Scientist: How does a small helical protein grip a surface where greasy side chains lie among charged ones? Our target is a bacterial anti-anti-sigma factor, and the binder is a 65-residue minibinder.

The target sequence is: MNKITVARVSGYDAAITRAANADVHVIGAEGELDERAVTALGDEIVGLACAGKQNIVLDLSAVFHLDYRAVRLLAARAAFLRQGGGDLKLCGLSNYLKAIVRASGLWDRFDIHEDVESAASAFAFDRLLE

The starting binder is: DLEKPSNKFLDIIIRYAKQAEEDGDEDLRYIAESSLRALRKEARKNADRFSPEFREKLRRHGALD

Co-folded model of the target and the binder:
């Protein structure tokens, strides 16, 4: 089974994000991210955004491959959320996935972190500097 | 709290659709079209969250059935 499955969406609860009123949500994905998977992620992202949940962490720790179009579409999704005052921050990328993102030329389009805690803390930090 | 985030993102999506058309950006067009589709789904599922003004705006931009 080499299709990407959009896993769970959950709120992230930590002292620093509560203090900053950052209201962070985590989407977990697994398998291979292709256009279909990014479409499913897009449905989740729009649903969250409509509910005012625009600070989103995409956890890629169970993702084994990104095709190049998936990288381009994810960059467009991050830009979409940023226009609304949020972001799509990425975390959990293997060295292989990092190489794919760098080869795409789109590394600088993303805010990339090692894990969910780091990405969520970055939202809190962004909020406090505003 | 019902429609502010939805209107904001609808405006962003409409701007993306215009930009995609101007630039010939297939990926941006895909994002705009799929986002409009997702908004229609949300408006149907959670109609109480969406004002008549929002629904009319969505319809005017070719996103409603």
């Amino acid at each position: 089974m080499n299709k990407i499955t959009v896993a769970r969406v959950s709120g992230y609860d930590a002292a620093i994000t509560r203090a900053a009123n950052a209201d962070v949500h985590v989407i977990g994905a697994e398998g291979e991210l292709d256009e279909r998977a990014v479409t499913a992620l897009g449905d989740e992202i729009v649903g969250l955004a409509c509910a005012g949940k625009q600070n989103i962490v995409l956890d890629l720790s169970a993702v084994f491959h990104l095709d190049y179009r998936a990288v381009r579409l994810l960059a467009a999704r991050a830009a979409f959320l940023r226009q609304g005052g949020g972001d799509l921050k990425l975390c959990g990328l293997s060295n292989y996935l990092k190489a794919i993102v760098r080869a795409s030329g789109l590394w600088d389009r993303f805010d990339i972190h090692e894990d969910v805690e780091s990405a969520a803390s970055a939202f809190a930090f962004d909020r406090l500097l505003e | 709290d019902l429609e502010k985030p939805s209107n904001k993102f609808l405006d962003i999506i409409i701007r993306y659709a215009k930009q995609a058309e101007e630039d010939g950006d297939e990926d941006l067009r895909y994002i705009a079209e799929s986002s409009l589709r997702a908004l229609r789904k949300e408006a149907r599922k959670n109609a109480d969250r969406f004002s008549p003004e929002f629904r009319e705006k969505l319809r005017r931009h070719g996103a409603l059935d």

Colleague: It must cover the target's Phe80 and Val46 while accommodating Arg72, Arg77 and Asp43. All structures and binding outcomes here are computed, not measured. Each step is compared with the reference, the best design so far.

Scientist: The binder's Ile31 rests on the target's Leu73, Ala76 and Arg77. Would Ile31Phe bind less well?

Colleague: No, about as well in the prediction, so the reference stays. The ring trades Leu73 for Phe80, and the binder's Ser34 loses its hydrogen bond to Arg77. Gains and losses may cancel.

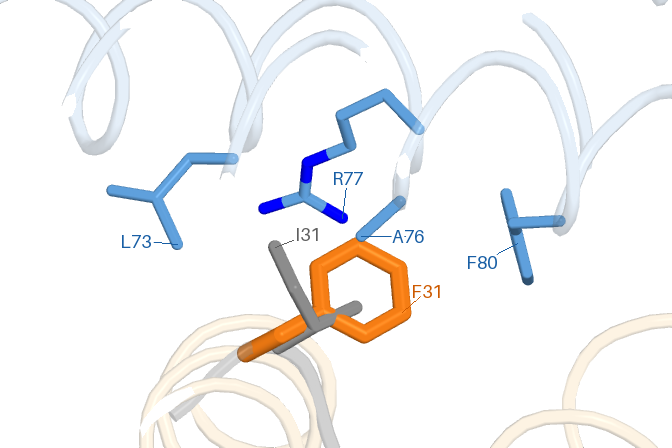
Ile31Phe beside Leu73, Ala76, Arg77 and Phe80, with the old side chain gray, the new orange and target residues blue. In every panel, a dashed line is a polar contact in that particular model; the description keeps to bonds found in a majority of the models.

Scientist: The binder's Phe9 nestles among the target's Ala49, Phe80 and Leu81, Tyr16 hydrogen-bonds to Phe80's backbone, and Tyr30 to Thr39. Does Phe9Lys with Tyr16Phe and Tyr30Glu enhance binding?

Colleague: No, it reduces predicted binding. The binder sits elsewhere, with Phe16 against the target's His65, Tyr68, Tyr96 and Ile100, and neither new charge finds a steady partner. Losing aromatic anchors probably unseats it.

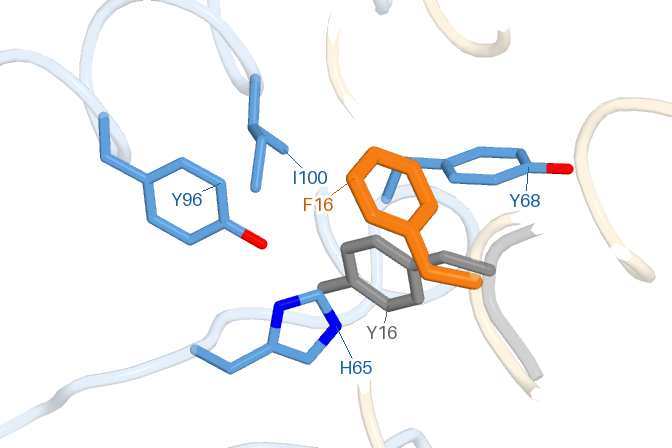
Tyr16Phe near His65, Tyr68, Tyr96 and Ile100, with the old binder overlaid on the new pose.

Scientist: The binder's Asp27 pairs with the target's Arg69 and Arg72, while Ser34 and Ser35 hydrogen-bond to Arg77. Should Asp27Ser, Ser34Asp and Ser35Asp together bind worse?

Colleague: Yes, far worse, and the model cannot place the binder reliably. Acids near Arg77 look attractive, but may be costly to bury, and Asp27's salt bridges are sacrificed.

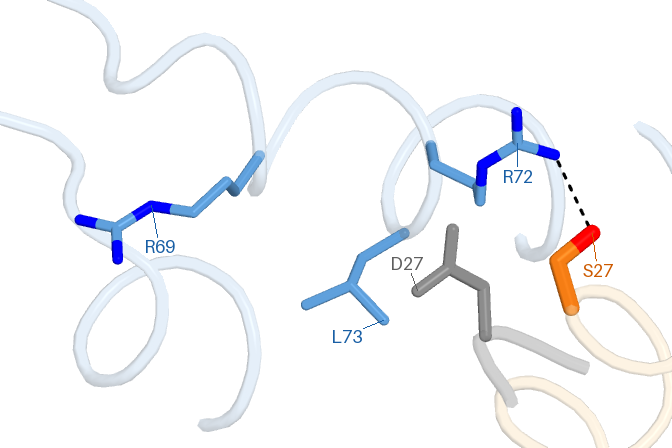
Asp27Ser with the target's Arg69, Arg72 and Leu73.

Scientist: The binder's Tyr30 lies on the target's Glu35, Thr39 and Leu73, Arg37 grazes Thr39, and Leu39 meets Val46 and Cys50. If I introduce Tyr30Ser, Arg37Tyr and Leu39Glu, does binding go down?

Colleague: Yes, predicted binding drops sharply, with no dependable arrangement. Removing a ring and putting charge against a nonpolar patch could both hurt.

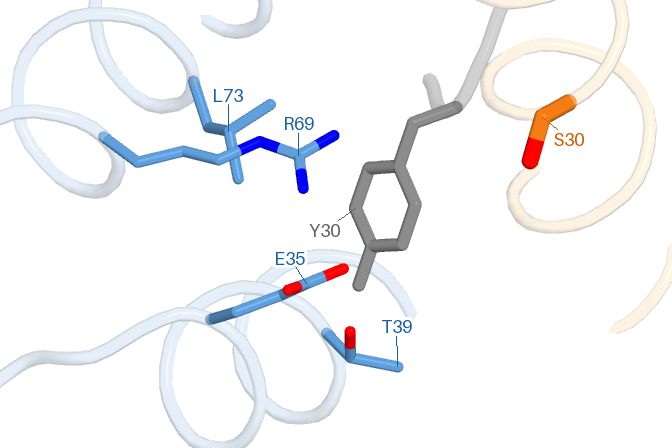
Tyr30Ser near Glu35, Thr39, Arg69 and Leu73, overlaid on the earlier pose.

Scientist: The binder's Ile12 touches the target's Phe80 and Gln83, and Ser35 bonds to Arg77. After Ile12Asp and Ser35Asn, does it attach better?

Colleague: Yes, it is predicted to attach far better, and this becomes the reference. Asp12 keeps the Phe80 contact. Asn35 hydrogen-bonds to both Arg77 and the target's Ala76 backbone, and leans on Phe80. The binder shifts, pairing its Glu26 with the target's Arg72 and its Asp27 with Arg109. An amide's reach and ability to donate and accept hydrogen bonds plausibly help, though the changes are not separated.

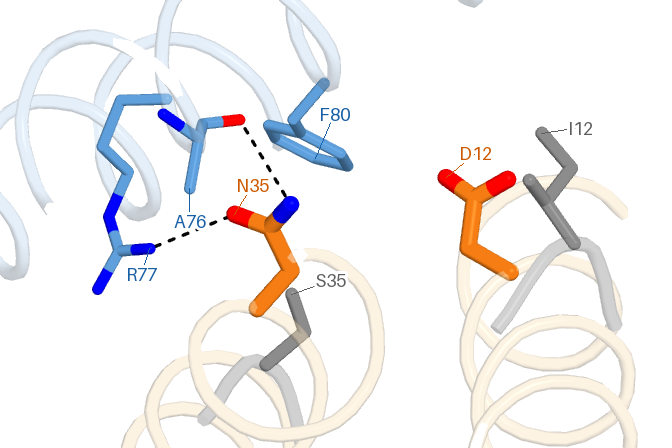
Ser35Asn and Ile12Asp with Ala76, Arg77 and Phe80, the old binder overlaid on the new pose.

Scientist: The binder's Ile31 now rests on the target's Ala76. How does Ile31Met affect the favourability of binding?

Colleague: It goes down in the prediction. Methionine reaches the target's Arg72 and Ala75 too, but the Glu26–Arg72 and Asp27–Arg109 salt bridges disappear, perhaps outweighing the added packing.

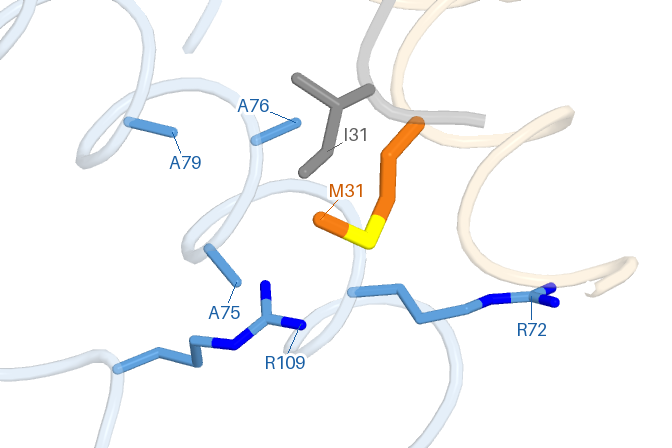
Ile31Met among Arg72, Ala75, Ala76, Ala79 and Arg109.

Scientist: The binder's Tyr30 now bonds to the target's Leu73 backbone, and Asn35 links Ala76 and Arg77. Would Tyr30Phe with Asn35Gln bind less well?

Colleague: Yes, much less well, as modelled. The binder shifts, with Phe30 on the target's Glu35 and Leu73, and Gln35 on Val46 and Phe80. Both positions lose their hydrogen bonds, suggesting that the hydroxyl, the amide's length or both matter.

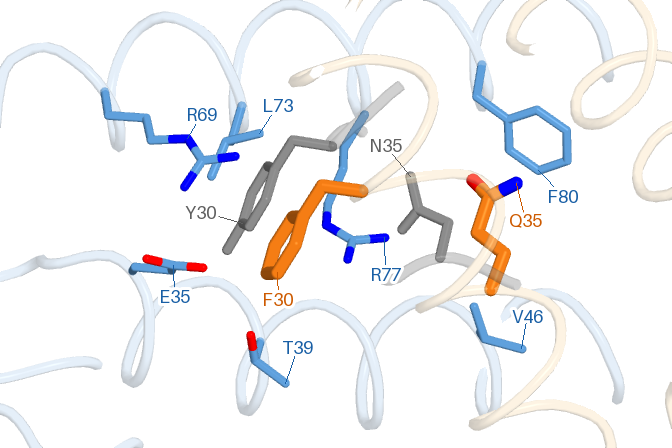
Tyr30Phe and Asn35Gln near Glu35, Val46, Leu73, Arg77 and Phe80, the old binder overlaid on the new pose.

Scientist: The binder's Arg15 only brushes the target's Gln83. Does Arg15Trp enhance binding?

Colleague: No, predicted binding is essentially unaltered, and the reference stands. Tryptophan is just as peripheral, so its bulk probably goes unused. The binder's Tyr16 loses a hydrogen bond to Gln83, while Ser34 regains one to Arg77.

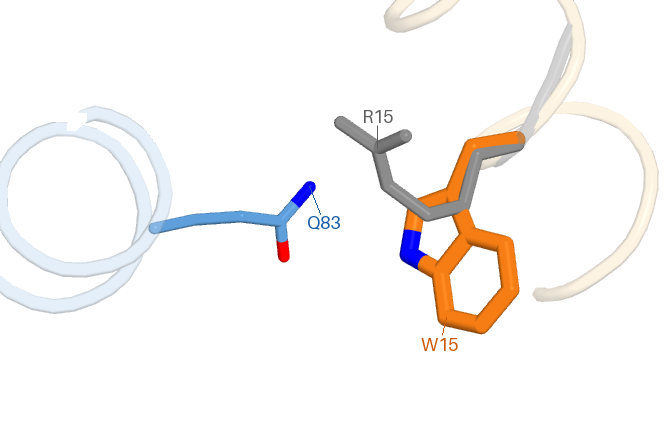
Arg15Trp beside the target's Gln83.

Scientist: The binder's Asp12 and Leu39 both touch the target's Phe80, and Leu39 also covers Val46. Should Asp12Val with Leu39Arg bind worse?

Colleague: Yes, far worse, with no trustworthy complex predicted. I suspect arginine's charge on that greasy surface, since the starting design accommodates a branched hydrophobe at 12.

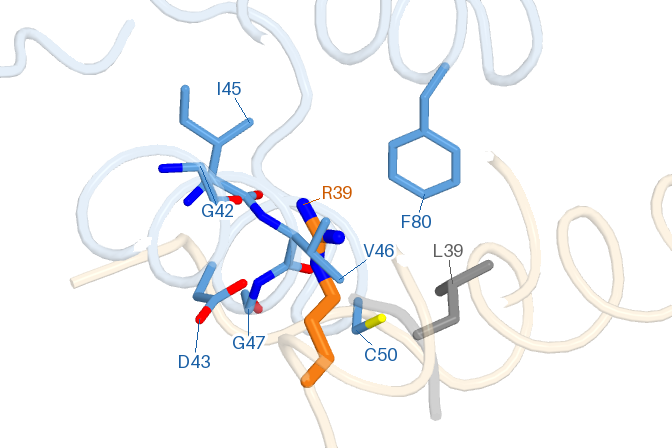
Leu39Arg near Asp43, Val46, Cys50 and Phe80, overlaid on the earlier pose.

Scientist: The binder's Tyr16 bonds to the target's Gln83, Glu26 pairs with Arg72, and Tyr30 covers Arg72 and Leu73. With Tyr16Phe, Glu26Tyr and Tyr30Ile, does binding go down?

Colleague: Yes, it drops in the model. The binder shifts, Phe16 still meets Gln83, Tyr26 has no lasting contact, and Ile30 hardly reaches Arg72. A weaker hold around that arginine may be responsible.

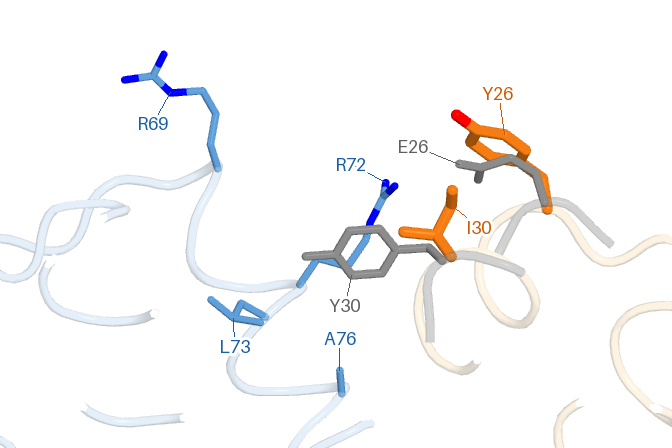
Tyr30Ile and Glu26Tyr with Arg69, Arg72, Leu73 and Ala76.

Scientist: Take the binder's Arg15, near the target's Gln83, Tyr30, on Leu73, and Glu42, on Cys50. After Arg15Gln, Tyr30His and Glu42Gln, does it attach better?

Colleague: No, it is expected to attach far less well, and its placement is uncertain. Histidine may be too short to replace tyrosine, but the other changes could contribute.

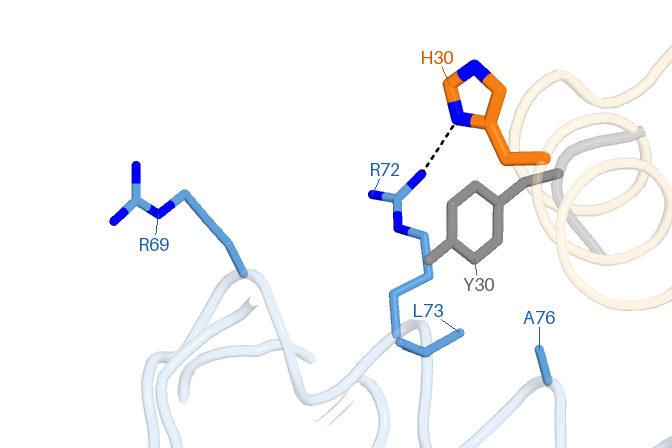
Tyr30His with Arg69, Arg72, Leu73 and Ala76.

Scientist: The binder's Tyr16 lies on the target's Phe80 and bonds to Gln83. How does Tyr16Phe alone affect favourability?

Colleague: The computed favourability falls steeply. The ring contacts both residues but cannot hydrogen-bond, and the binder's Tyr30 loses its bond to Leu73. The hydroxyl seems useful in this reference, though the contacts hardly explain so large a fall, since Arg15Trp loses the Gln83 bond harmlessly.

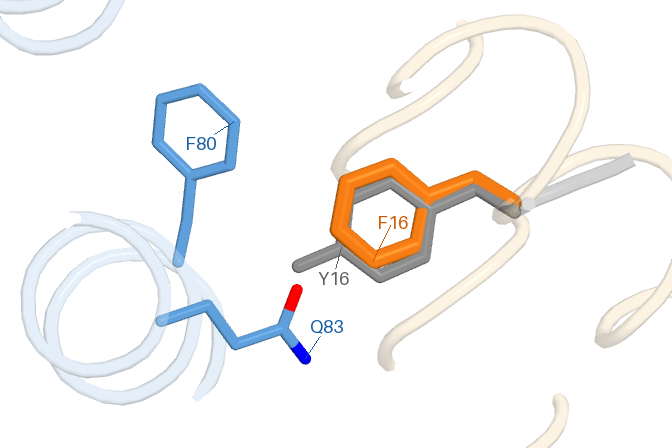
Tyr16Phe against Phe80 and Gln83.

Scientist: The binder's Ala38 sits against the target's Val46, and Tyr30 against Arg72 and Leu73. Would Tyr30Arg with Ala38Trp bind less well?

Colleague: Yes, far less well, and the prediction settles on no clear complex. Tryptophan may crowd Val46, while arginine would face a like charge.

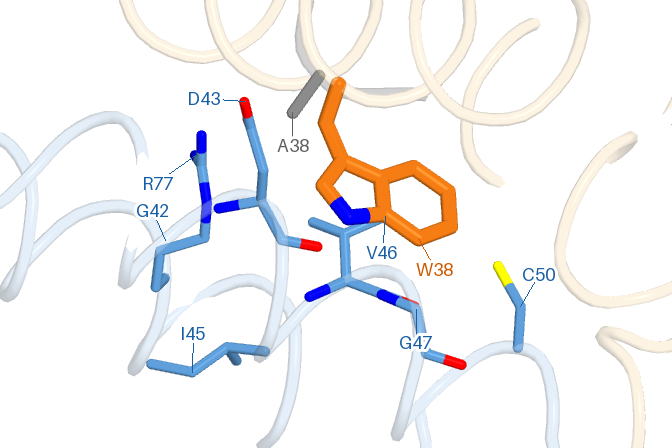
Ala38Trp near Gly42, Asp43, Val46 and Arg77, overlaid on the earlier pose.

Scientist: The binder's Lys41 forms a salt bridge with the target's Asp43. Does Lys41Gln enhance binding?

Colleague: No, it greatly reduces predicted binding, leaving the binder's position in doubt. Glutamine is neutral, and as this is a lone change, the charge pair looks important.

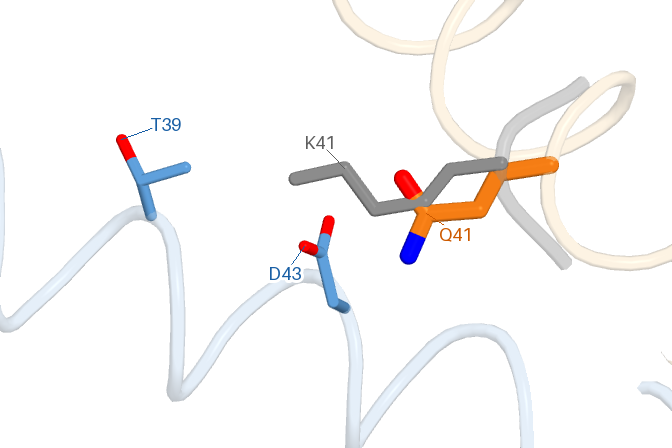
Lys41Gln with the target's Thr39 and Asp43.

Scientist: The binder's Asn35 bonds to the target's Ala76 and Arg77, Ala38 touches Val46, and Glu42 touches Cys50. Should Asn35Glu, Ala38Met and Glu42Tyr together bind worse?

Colleague: Yes, far worse, with no convincing fit predicted. Glutamate cannot donate a hydrogen bond to a backbone carbonyl, and the bulkier residues may hold the helices apart.

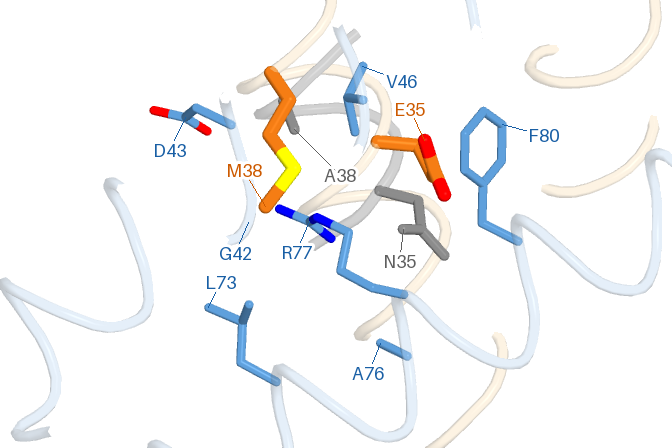
Ala38Met and Asn35Glu near Val46, Ala76, Arg77 and Phe80, overlaid on the earlier pose.

Scientist: The binder's Glu26 and Asp27 pair with the target's Arg72, Asp27 also with Arg109, and Ser34 skims Ala76 and Arg77. If I introduce Glu26Tyr, Asp27Trp and Ser34Tyr, does binding go down?

Colleague: Yes, predicted binding drops heavily. Trp27 lies on the target's Arg72, Ala75, Leu106 and Arg109, and Tyr34 on Leu73, Ala76 and Arg77, while Tyr26 finds no partner. Aromatic packing apparently cannot replace the salt bridges.

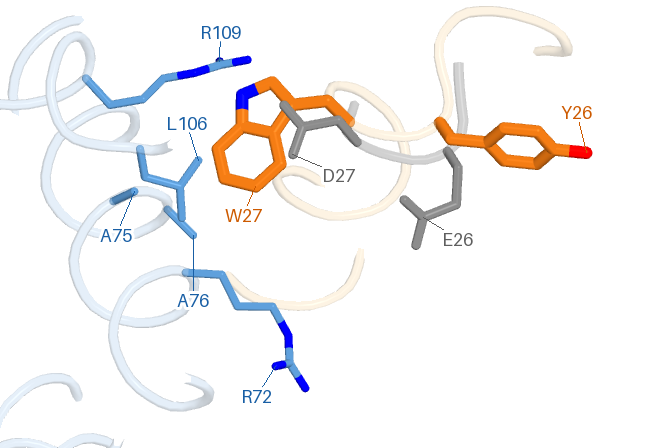
Asp27Trp and Glu26Tyr with Arg72, Ala75, Ala76, Leu106 and Arg109.

Scientist: What about Glu26Asp alone, at the binder's bridge to the target's Arg72? Does it attach better?

Colleague: No, about as before in the model, so Glu26 stays. The shorter acid scarcely reaches Arg72, suggesting this bridge is dispensable while Asp27 remains.

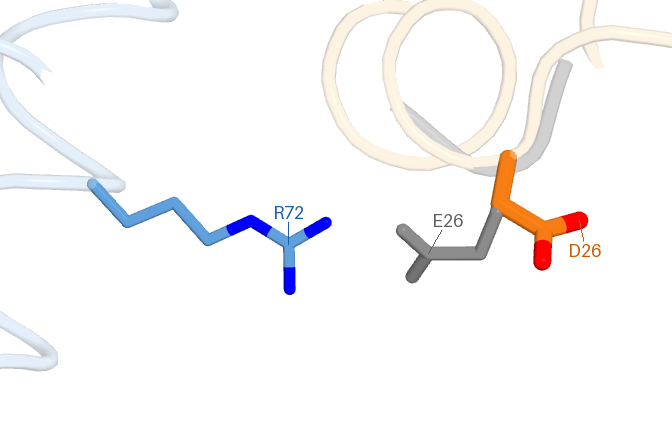
Glu26Asp beside the target's Arg72.

Scientist: The binder's Ser6 has no steady contact with the target. How does Ser6Thr affect favourability?

Colleague: It goes up in the prediction, giving a new reference. Thr6 rests on the target's Cys50 and hydrogen-bonds to its backbone, while the binder's Leu2 and Pro5 gain contact with Ala51. The added methyl probably helps seat this end of the first helix.

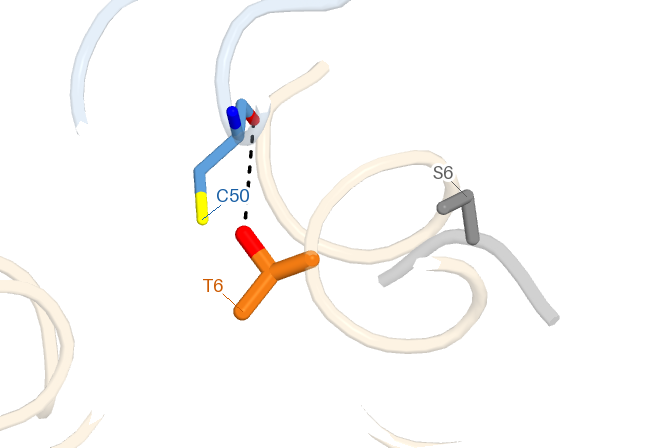
Ser6Thr at Cys50, with the old binder overlaid on the new pose.

Scientist: The binder's Pro5 now touches the target's Cys50, Ala51 and Gly52, Asp12 touches Phe80, and Tyr16 lies on Phe80 and Gln83. Would Pro5Ser, Asp12Ile and Tyr16Phe together bind less well?

Colleague: No, they are predicted to bind better, and all are kept. Ser5 retains Cys50, Ile12 covers Phe80 and Gln83, and Phe16 adds the target's Ala79. The binder's Lys8 bonds to Gln54 and Phe9 regains Leu81, although Thr6 loses its hydrogen bond. Tyr16 already lacks its Gln83 bond in this reference, so the hydroxyl may be expendable here, especially beside a nonpolar Ile12. No single change can be credited.

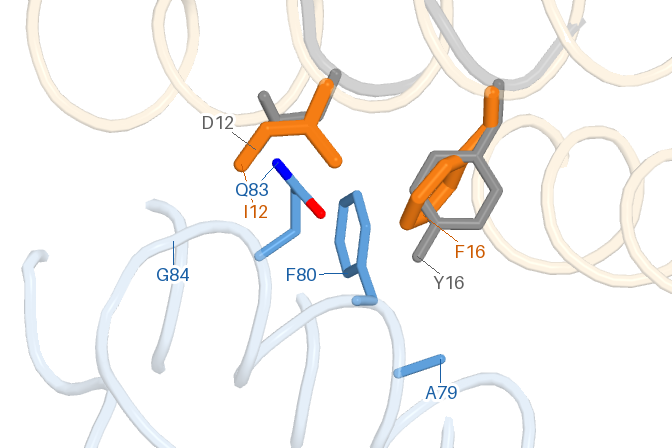
Tyr16Phe and Asp12Ile with Ala79, Phe80, Gln83 and Gly84.

Scientist: Where does that leave the design?

Colleague: That variant is the best overall, with a confidently modelled interface and far better predicted binding than the start. It carries Pro5Ser, Ser6Thr, Tyr16Phe and Ser35Asn, with position 12 back to isoleucine.

Its sequence is: DLEKSTNKFLDIIIRFAKQAEEDGDEDLRYIAESNLRALRKEARKNADRFSPEFREKLRRHGALD

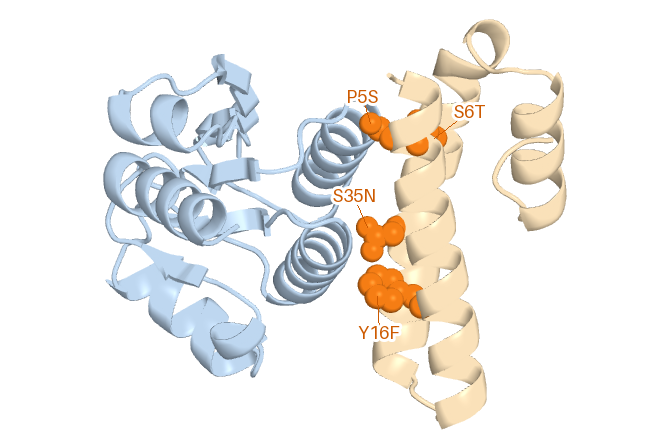
The final complex, target pale blue and binder pale orange, with side chains that differ from the start as orange spheres.

Scientist: What does this target want from a binder?

Colleague: The predictions favor nonpolar cover for the target's Phe80 from the binder's Phe9, Ile12, Ile13 and Phe16, although phenylalanine at 16 depends on its surroundings. They favor threonine at 6 against the target's Cys50, and asparagine at 35 linking Ala76 and Arg77. Opposite charges hold the flanks, with the binder's Asp27 facing Arg72 and Arg109, and its Lys41 facing Asp43.

They disfavor neutralizing Lys41 or putting methionine at 31. They also lean against replacing Tyr30, enlarging Ala38 or charging Leu39, though those changes always come with others. The binder's positions 15 and 26 look more forgiving, and extra contacts alone are no guide when they cost salt bridges.